Substitutions in a minibinder against a SnoaL-like protein

A tyrosine at the very end of the chain is the most distinctive residue of this site on a SnoaL-like domain-containing protein from the Terrabacteria group. The site also includes a helix and nearby strands and loops. The binder is a helical protein of 76 residues.

Target sequence: MSARGAIENVLNRYSIAYDDNDMAEMADTFAEDAVLTMRIAGGDLIGPFEGKPAVMKLMTDSLASQTDQRRHVTTNVAIRKETEDAATVTSYLTLISVQDGKATLLSTAKYEDELVREGDGAWRFTKRHIELDLPY

Starting binder: DEDVEEFRRLLAQAVEVLEEMLEENGFVTESDIKSVIRKVMKENDLDDDDDDDEFQILYFYVYMMFQSFLSKMQRQ

Backbone model:
Amino acid sequence: MSARGAIENVLNRYSIAYDDNDMAEMADTFAEDAVLTMRIAGGDLIGPFEGKPAVMKLMTDSLASQTDQRRHVTTNVAIRKETEDAATVTSYLTLISVQDGKATLLSTAKYEDELVREGDGAWRFTKRHIELDLPY
Amino acid sequence: DEDVEEFRRLLAQAVEVLEEMLEENGFVTESDIKSVIRKVMKENDLDDDDDDDEFQILYFYVYMMFQSFLSKMQRQ
């Protein structure tokens, strides 16, 4: 079986889990030692959020501040480097909010990701950087 | 859910202070944002270190909320 499909599926699982408020599923996309960073509109680096507990705190706090339904639409998935058990991936995010009968484009971003295949055979993020183009 | 309620409370406190600054001065700076978050966290007996995860999450959301009111003078 091709690793590309399994790798792309991790990106999809993250986005769907986020949009469905499924924190257990989202947590399963991260390695225990995962690191997450962000940047907004070329500003200061935010983070690093080191380790799965810190990453998941960001996710749960983020959901607490939301009143809308979101769609993290991931496209343009490009595997930059790949070995049997590691990958570097670039992709785009189109972030859509649905509220009060309207769909609104909130922002766009570039994801820069590192993933490994762990001992259980699952691929997981070891690093996710979110280069967010605009604040929302 | 206790962590979520704490986050909401801290965020609301920081926003209230920054809105007062904005009303008084017409703008806020990134330094203002950081100082207010440190003050709010310290007043709630929390670690106010910039490397703290709670600090960084609050900074992310406060920056998002006030970005349009930031002073350009910091970039001179």

All structures here are computed, and the effect of each substitution is inferred from them rather than measured. Each step modifies the baseline, the best design up to that point.

Step 1. The starting binder cannot be placed reliably on the target, so its Tyr61, in the third helix, has no known partners. How does Tyr61→His rate as a modification to binding? Prediction: beneficial, most likely. The binder's His61 rests against target Ser62 and hydrogen-bonds to it. A smaller, polar ring may suit this small hydroxyl-bearing neighbour. His61 joins the baseline.

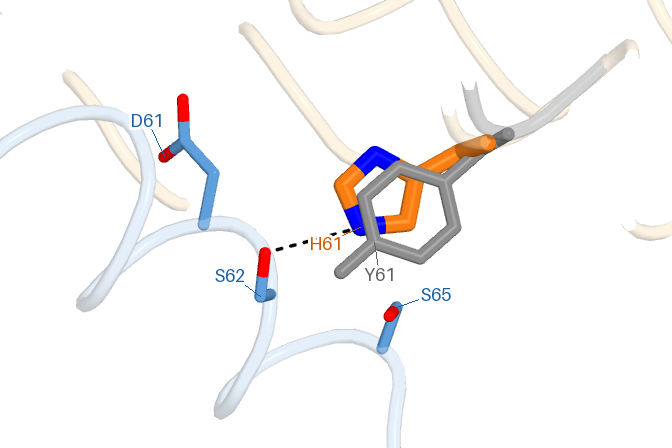
Binder Tyr61→His near target Asp61, Ser62 and Ser65, with the old side chain gray, the new one orange and target residues blue. In every panel, a dashed line is a polar contact in that particular model; only those that persist from model to model count as bonds in the text.

Step 2. Binder Gln67, late in the third helix, lies against target Pro135. What is the expected affinity change for Gln67→Leu? Prediction: none to speak of. Leucine keeps the contact, and binder Ser68 also reaches Pro135. Either side chain can apparently cover the proline ring. The baseline stands.

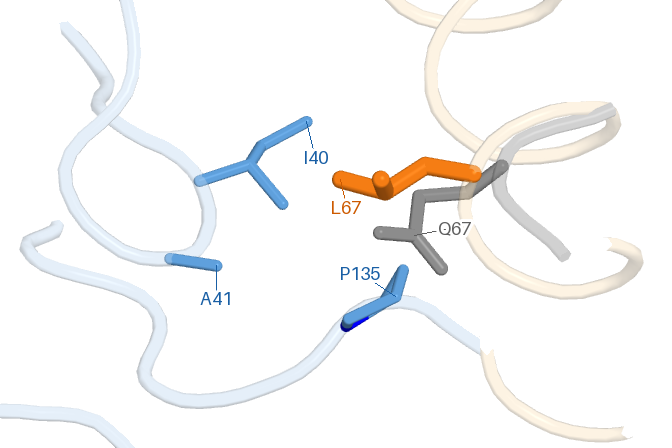
Binder Gln67→Leu near target Ile40, Ala41 and Pro135.

Step 3. In the binder's first helix, Asp3 grazes target Lys57 and Asp61, and Phe7 leans on that aspartate. Binder Glu30, in the second helix, sits near the like charge of target Asp44. Binder Ile57, in the third, meets target Phe49, Lys57, Leu58 and Asp61. Is Asp3→Gly/Phe7→Ala/Glu30→Arg/Ile57→Met a gain-of-binding variant? Prediction: no, it loses a great deal. No reliable placement remains. Removing an aromatic ring and reshaping a well-surrounded side chain could both hurt, but the effects cannot be separated. The set is dropped.

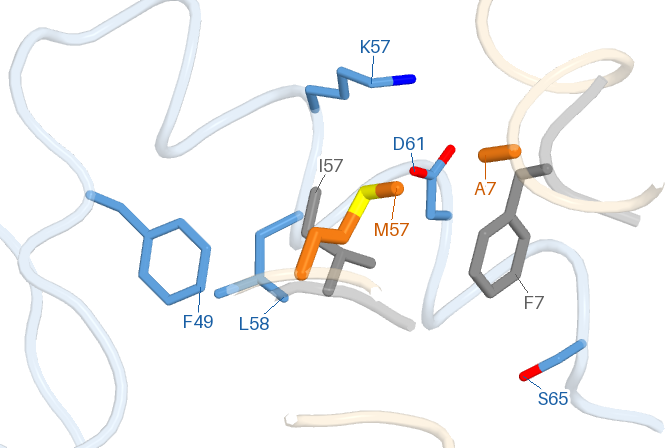
Binder Ile57→Met and Phe7→Ala near target Phe49, Lys57, Leu58, Asp61 and Ser65.

Step 4. Suppose Ile57→Thr alone is introduced where the binder meets target Phe49, Lys57, Leu58 and Asp61. What happens to binding? Prediction: it probably weakens sharply. The model cannot settle on a complex. Threonine is shorter and carries a hydroxyl, likely a poor match for the target's nonpolar phenylalanine and leucine. Isoleucine stays.

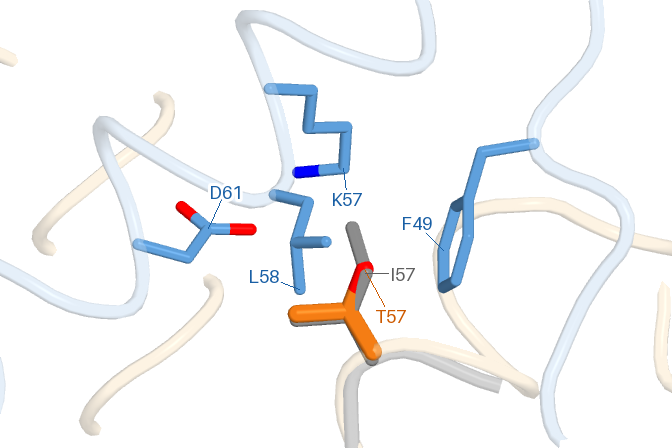
Binder Ile57→Thr near target Phe49, Lys57, Leu58 and Asp61.

Step 5. Binder Asp53, early in the third helix, brushes target Pro48, Phe49 and Ala54. What is the effect of Asp53→Glu on binding? Prediction: negative. The binder's position becomes uncertain. Since the charge is unchanged, side-chain length or shape probably matters here. Aspartate stays.

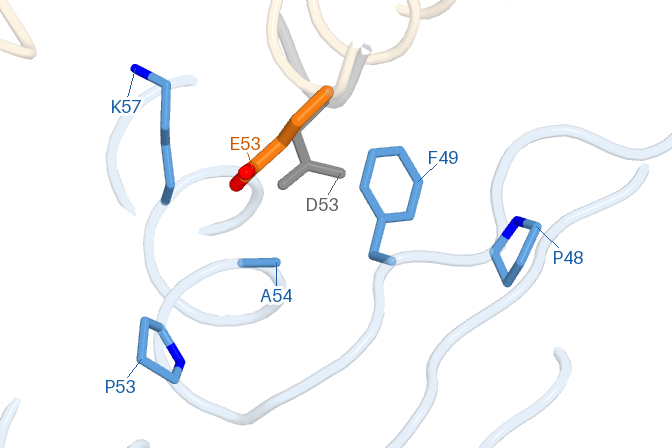
Binder Asp53→Glu near target Pro48, Phe49, Ala54 and Lys57.

Step 6. Binder Glu54, in the third helix, forms a salt bridge with target Lys57 but lies close to target Asp61, another acid. How does Glu54→Thr rate for binding? Prediction: beneficial, most likely. Threonine only skims that lysine. Relief from charge repulsion may outweigh the lost salt bridge. Thr54 joins the baseline.

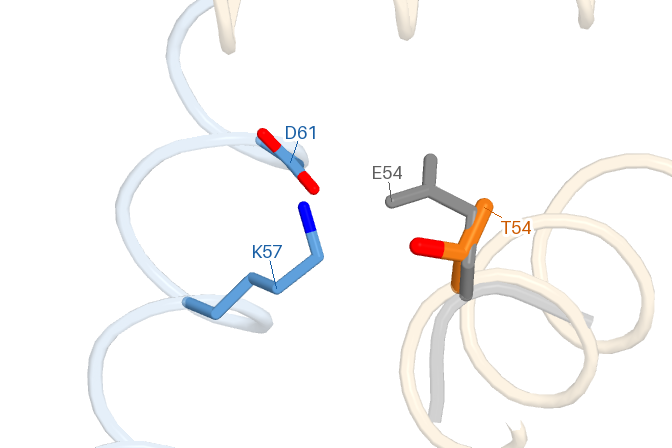
Binder Glu54→Thr near target Lys57 and Asp61.

Step 7. Binder Asp3 now grazes target Asp61, and binder Glu30 remains near target Asp44. On the third helix, binder Ile57 meets target Phe49, Lys57 and Leu58, while binder Tyr59 covers target Ile46. What affinity change is expected for Asp3→Glu/Glu30→His/Ile57→Thr/Tyr59→Thr? Prediction: a large decrease. No dependable complex emerges. Ile57→Thr, damaging alone in step 4, is a plausible cause, though the others may contribute. None is kept.

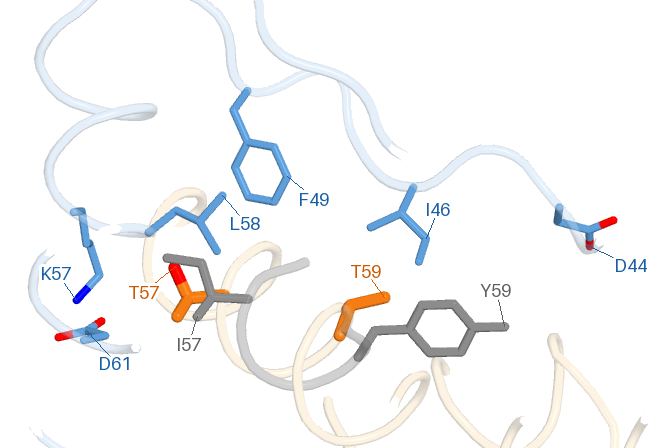
Binder Ile57→Thr and Tyr59→Thr near target Asp44, Ile46, Phe49, Lys57 and Leu58.

Step 8. With binder Ile57 against target Phe49, Lys57 and Leu58, should Ile57→Val be considered a gain-of-binding variant? Prediction: no, it loses binding. Valine keeps target Lys57 and Leu58 and adds Asp61, but misses Phe49. Binder Glu30, Phe60 and Tyr63 gain contacts with target Asp44, Leu58 and Ile46 respectively, while binder Lys34 loses its salt bridge to Asp44. In this background, the shorter side chain seems to cost more than the rearrangement returns. Isoleucine stays.

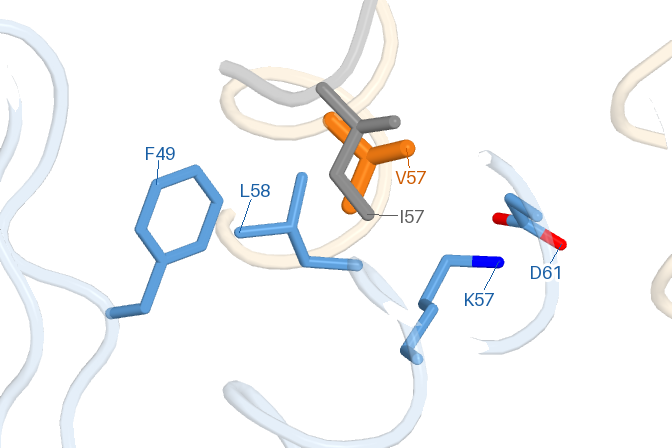
Binder Ile57→Val near target Phe49, Lys57, Leu58 and Asp61.

Step 9. Suppose Glu30→Trp replaces the binder's acid near target Asp44. What happens to binding? Prediction: it probably weakens. Tryptophan lies across target Gly43 and Asp44, and binder Tyr59 gains a hydrogen bond to Asp44. These contacts, with a repulsion removed, look favorable and do not explain the loss. Glutamate stays.

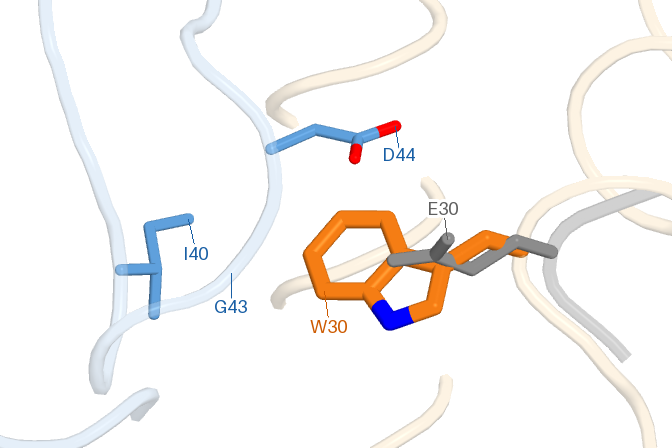
Binder Glu30→Trp near target Ile40, Gly43 and Asp44.

Step 10. Binder Asp53 now rests on target Ala54. How does Asp53→Pro affect binding? Prediction: negative. Proline keeps that contact, but the salt bridge from binder Lys34 to target Asp44 disappears. The rigid ring may shift how the helix sits. The baseline stands.

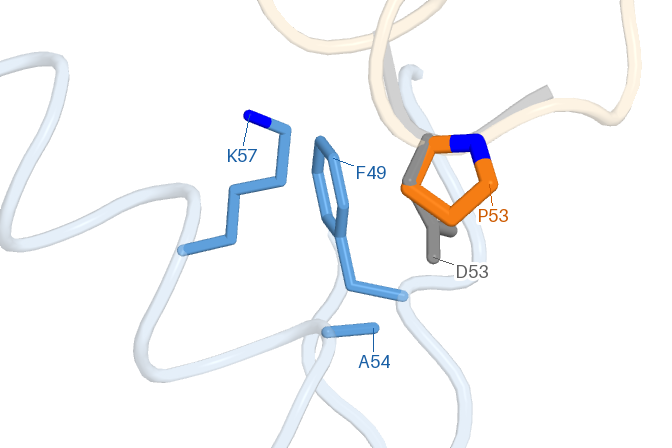
Binder Asp53→Pro near target Phe49, Ala54 and Lys57.

Step 11. In the first helix, binder Arg8 touches target Ala64 and hydrogen-bonds to its backbone, while binder Leu11 grazes target Ser65. Binder Lys34, in the second, pairs with target Asp44, and binder Thr54 skims target Lys57. How does Arg8→Met/Leu11→Lys/Lys34→Tyr/Thr54→Leu rate for binding? Prediction: harmful, most likely. Binder Met8 moves to target Ser65, which Lys11 also brushes, and Tyr34 finds no lasting partner. Binder Leu54 and Phe60 settle against target Lys57 and Leu58 respectively. Losing the salt bridge and hydrogen bond may be costly, but neither loss is isolated. The set is dropped.

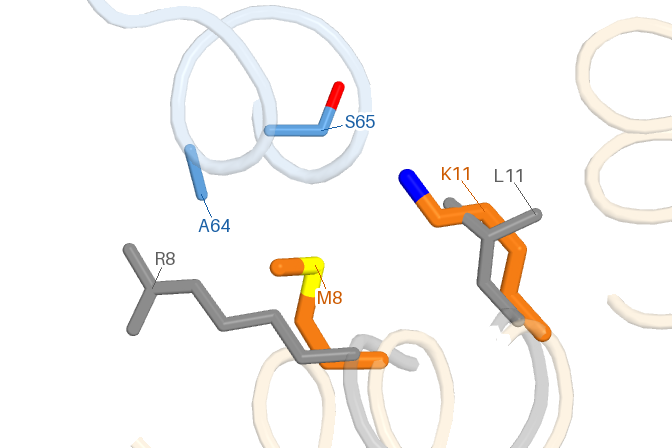
Binder Arg8→Met and Leu11→Lys near target Ala64 and Ser65.

Step 12. Binder Tyr63, in the third helix, leans on target Ile40. What is the expected affinity change for Tyr63→Thr? Prediction: essentially none. Threonine still reaches Ile40, suggesting that the aromatic ring is dispensable. The baseline keeps tyrosine.

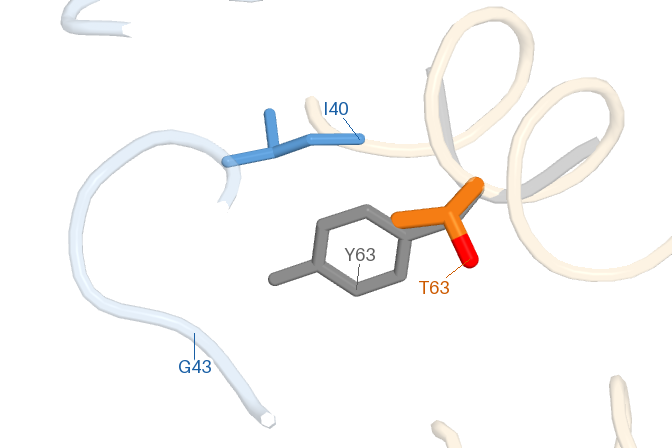
Binder Tyr63→Thr near target Ile40 and Gly43.

Step 13. Binder Arg8 hydrogen-bonds to the backbone of target Ala64, while binder Glu23, also in the first helix, has no lasting partner. Binder Met64, in the third, touches target Ile40, Leu132, Pro135 and Tyr136. Is Arg8→Lys/Glu23→Lys/Met64→Asn a gain-of-binding variant? Prediction: yes, it gains binding. Binder Lys8 keeps the alanine contact without the hydrogen bond, and Lys23 stays clear. Binder Asn64 retains target Pro135 and Tyr136 and hydrogen-bonds to the tyrosine's backbone, while binder Phe60 takes over target Leu132. An amide plausibly suits the target's chain end, though the credit cannot be divided. All three join the baseline.

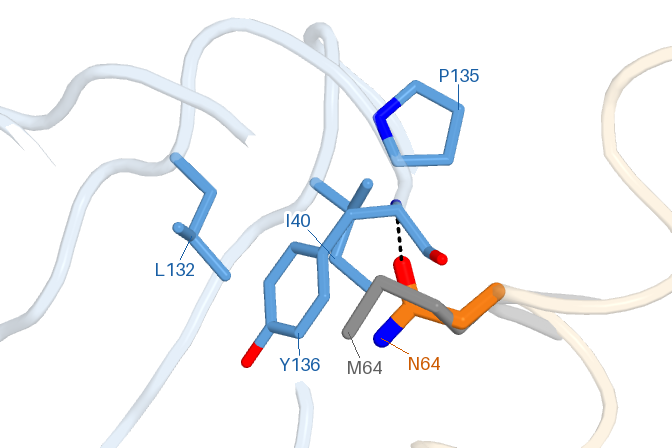
Binder Met64→Asn near target Ile40, Leu132, Pro135 and Tyr136.

Step 14. Suppose Asp53→Met is introduced where the binder rests on target Ala54. What happens to binding? Prediction: it probably weakens greatly. Methionine touches target Ala54 and Lys57, and binder Asn64 gains target Ile40. However, binder Phe60 leaves target Leu132, and binder Asp3 loses both a salt bridge to target Lys57 and its unfavorable closeness to target Asp61. With glutamate and proline also faring worse, this position seems to favor a short, acidic side chain. Aspartate stays.

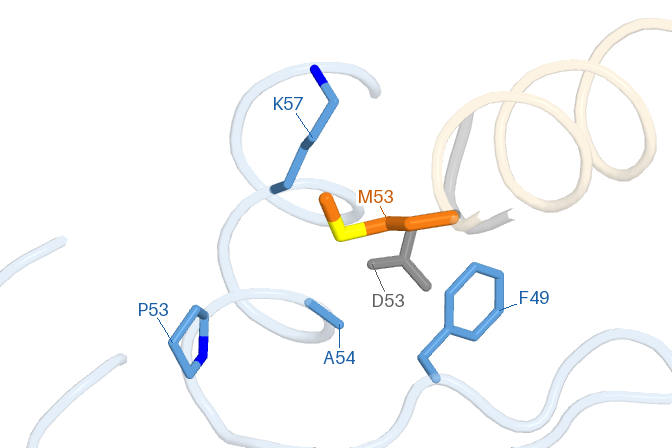
Binder Asp53→Met near target Phe49, Ala54 and Lys57.

Step 15. Along the third helix, binder Gln56 touches target Gly47 and Phe49 and hydrogen-bonds to the glycine's backbone. Binder Ile57 meets target Phe49, Lys57 and Leu58, binder Gln67 lies on target Pro135, and binder Ser68 has no lasting partner. How does Gln56→Asn/Ile57→Val/Gln67→Leu/Ser68→Asn affect binding? Prediction: positive. Binder Asn56 keeps both neighbours without the hydrogen bond. Binder Val57, unlike in step 8, keeps all three and adds target Asp61. Binder Leu67 spans target Ile40 and Pro135, binder Asn68 reaches Pro135 and Tyr136, and binder Asn64 gains Ile40. Valine alone was harmful and leucine alone neutral in earlier baselines, so context probably matters, and no single substitution can claim the gain. All four join the baseline.

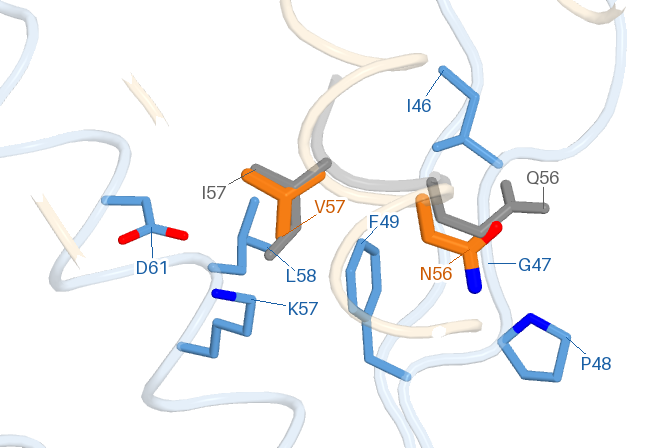
Binder Ile57→Val and Gln56→Asn near target Gly47, Phe49, Lys57, Leu58 and Asp61.

Step 16. Binder Glu2, at the start of the first helix, makes no lasting target contact. How does Glu2→Pro rate for binding? Prediction: neutral, most likely. Proline also stays clear, and helices generally tolerate it in their first turn. The baseline stands.

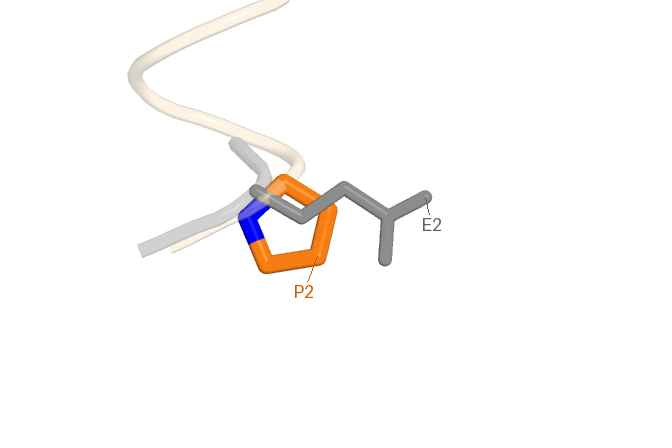
Binder Glu2→Pro, with no target residue close enough to draw.

Step 17. Binder Arg75, in the tail, has no regular partner on the target. What affinity change is expected for Arg75→Lys? Prediction: none to speak of. Lysine preserves the charge and likewise finds no partner, which probably explains the indifference. Arginine stays.

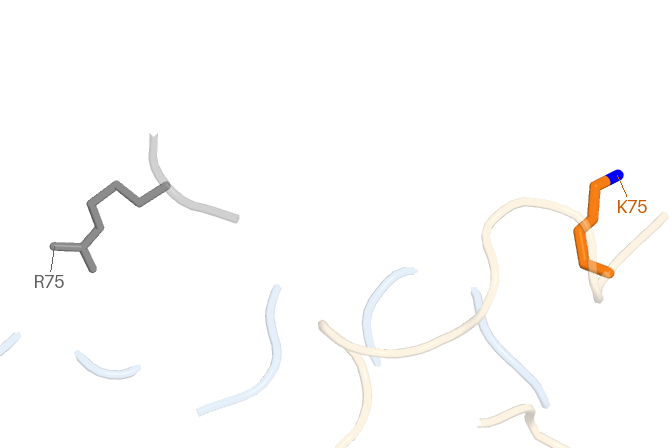
Binder Arg75→Lys, with the old binder laid onto the new pose and no target residue close enough to draw.

Step 18. Binder Lys8 rests against target Ala64. Should Lys8→Asn be considered a gain-of-binding variant? Prediction: no, it loses binding. Asparagine only brushes target Ala64 and Ser65. Arginine and lysine both reach the alanine well, so a long, basic side chain may suit this position. Lysine stays.

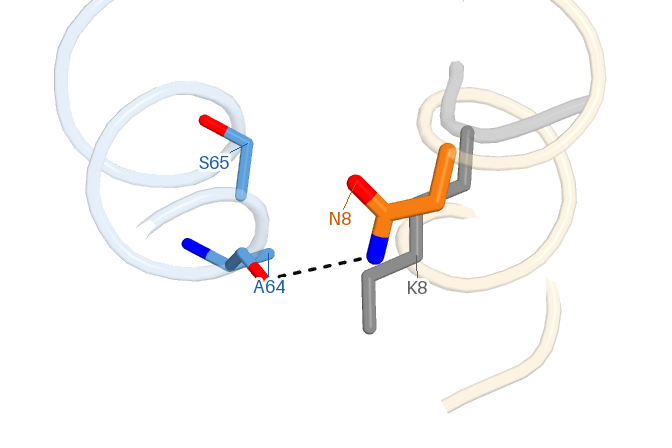
Binder Lys8→Asn near target Ala64 and Ser65.

The best design overall comes from step 15 and carries the substitutions of steps 1, 6, 13 and 15. Its interface is modelled with confidence, and it is predicted to bind far better than the start.

Final binder: DEDVEEFKRLLAQAVEVLEEMLKENGFVTESDIKSVIRKVMKENDLDDDDDDDTFNVLYFHVYNMFLNFLSKMQRQ

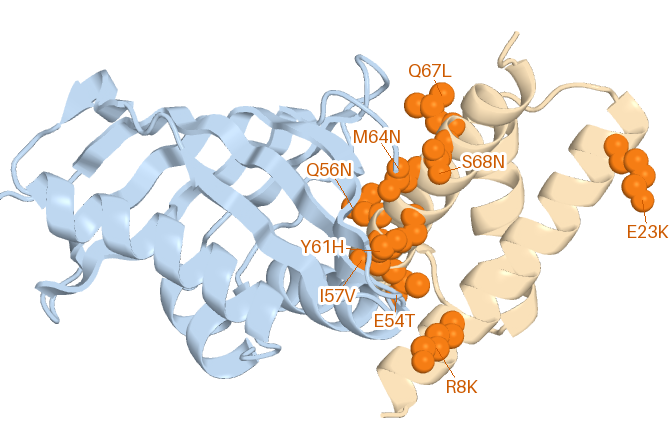
The whole final complex, with the target pale blue, the binder pale orange and side chains that differ from the start as orange spheres.

The predictions favor a binder whose third helix carries the interface. Binder position 57 needs a branched, nonpolar side chain against target Phe49 and Leu58: isoleucine, or valine in the right context. Binder Phe60 covers target Met38, Ile40, Ile46 and Leu132, with binder Tyr59 also on Ile46, although neither is varied alone. On the polar side, the favored binder residues are Asp53 by target Ala54, a small neutral Thr54, and His61 hydrogen-bonding to target Ser62. Binder Asn56, Asn64, Leu67 and Asn68 are favored only as members of combinations, the first beside target Phe49 and the rest around target Pro135 and Tyr136. From the other helices, binder Val4 and Lys8 meet target Ala64, binder Phe7 meets target Asp61, and binder Lys34 pairs with target Asp44.

Binder positions 2, 63 and 75 tolerate the replacements tried. The predictions argue against threonine at binder position 57, glutamate, proline or methionine at 53, an acid at 54, tryptophan at 30 and asparagine at 8.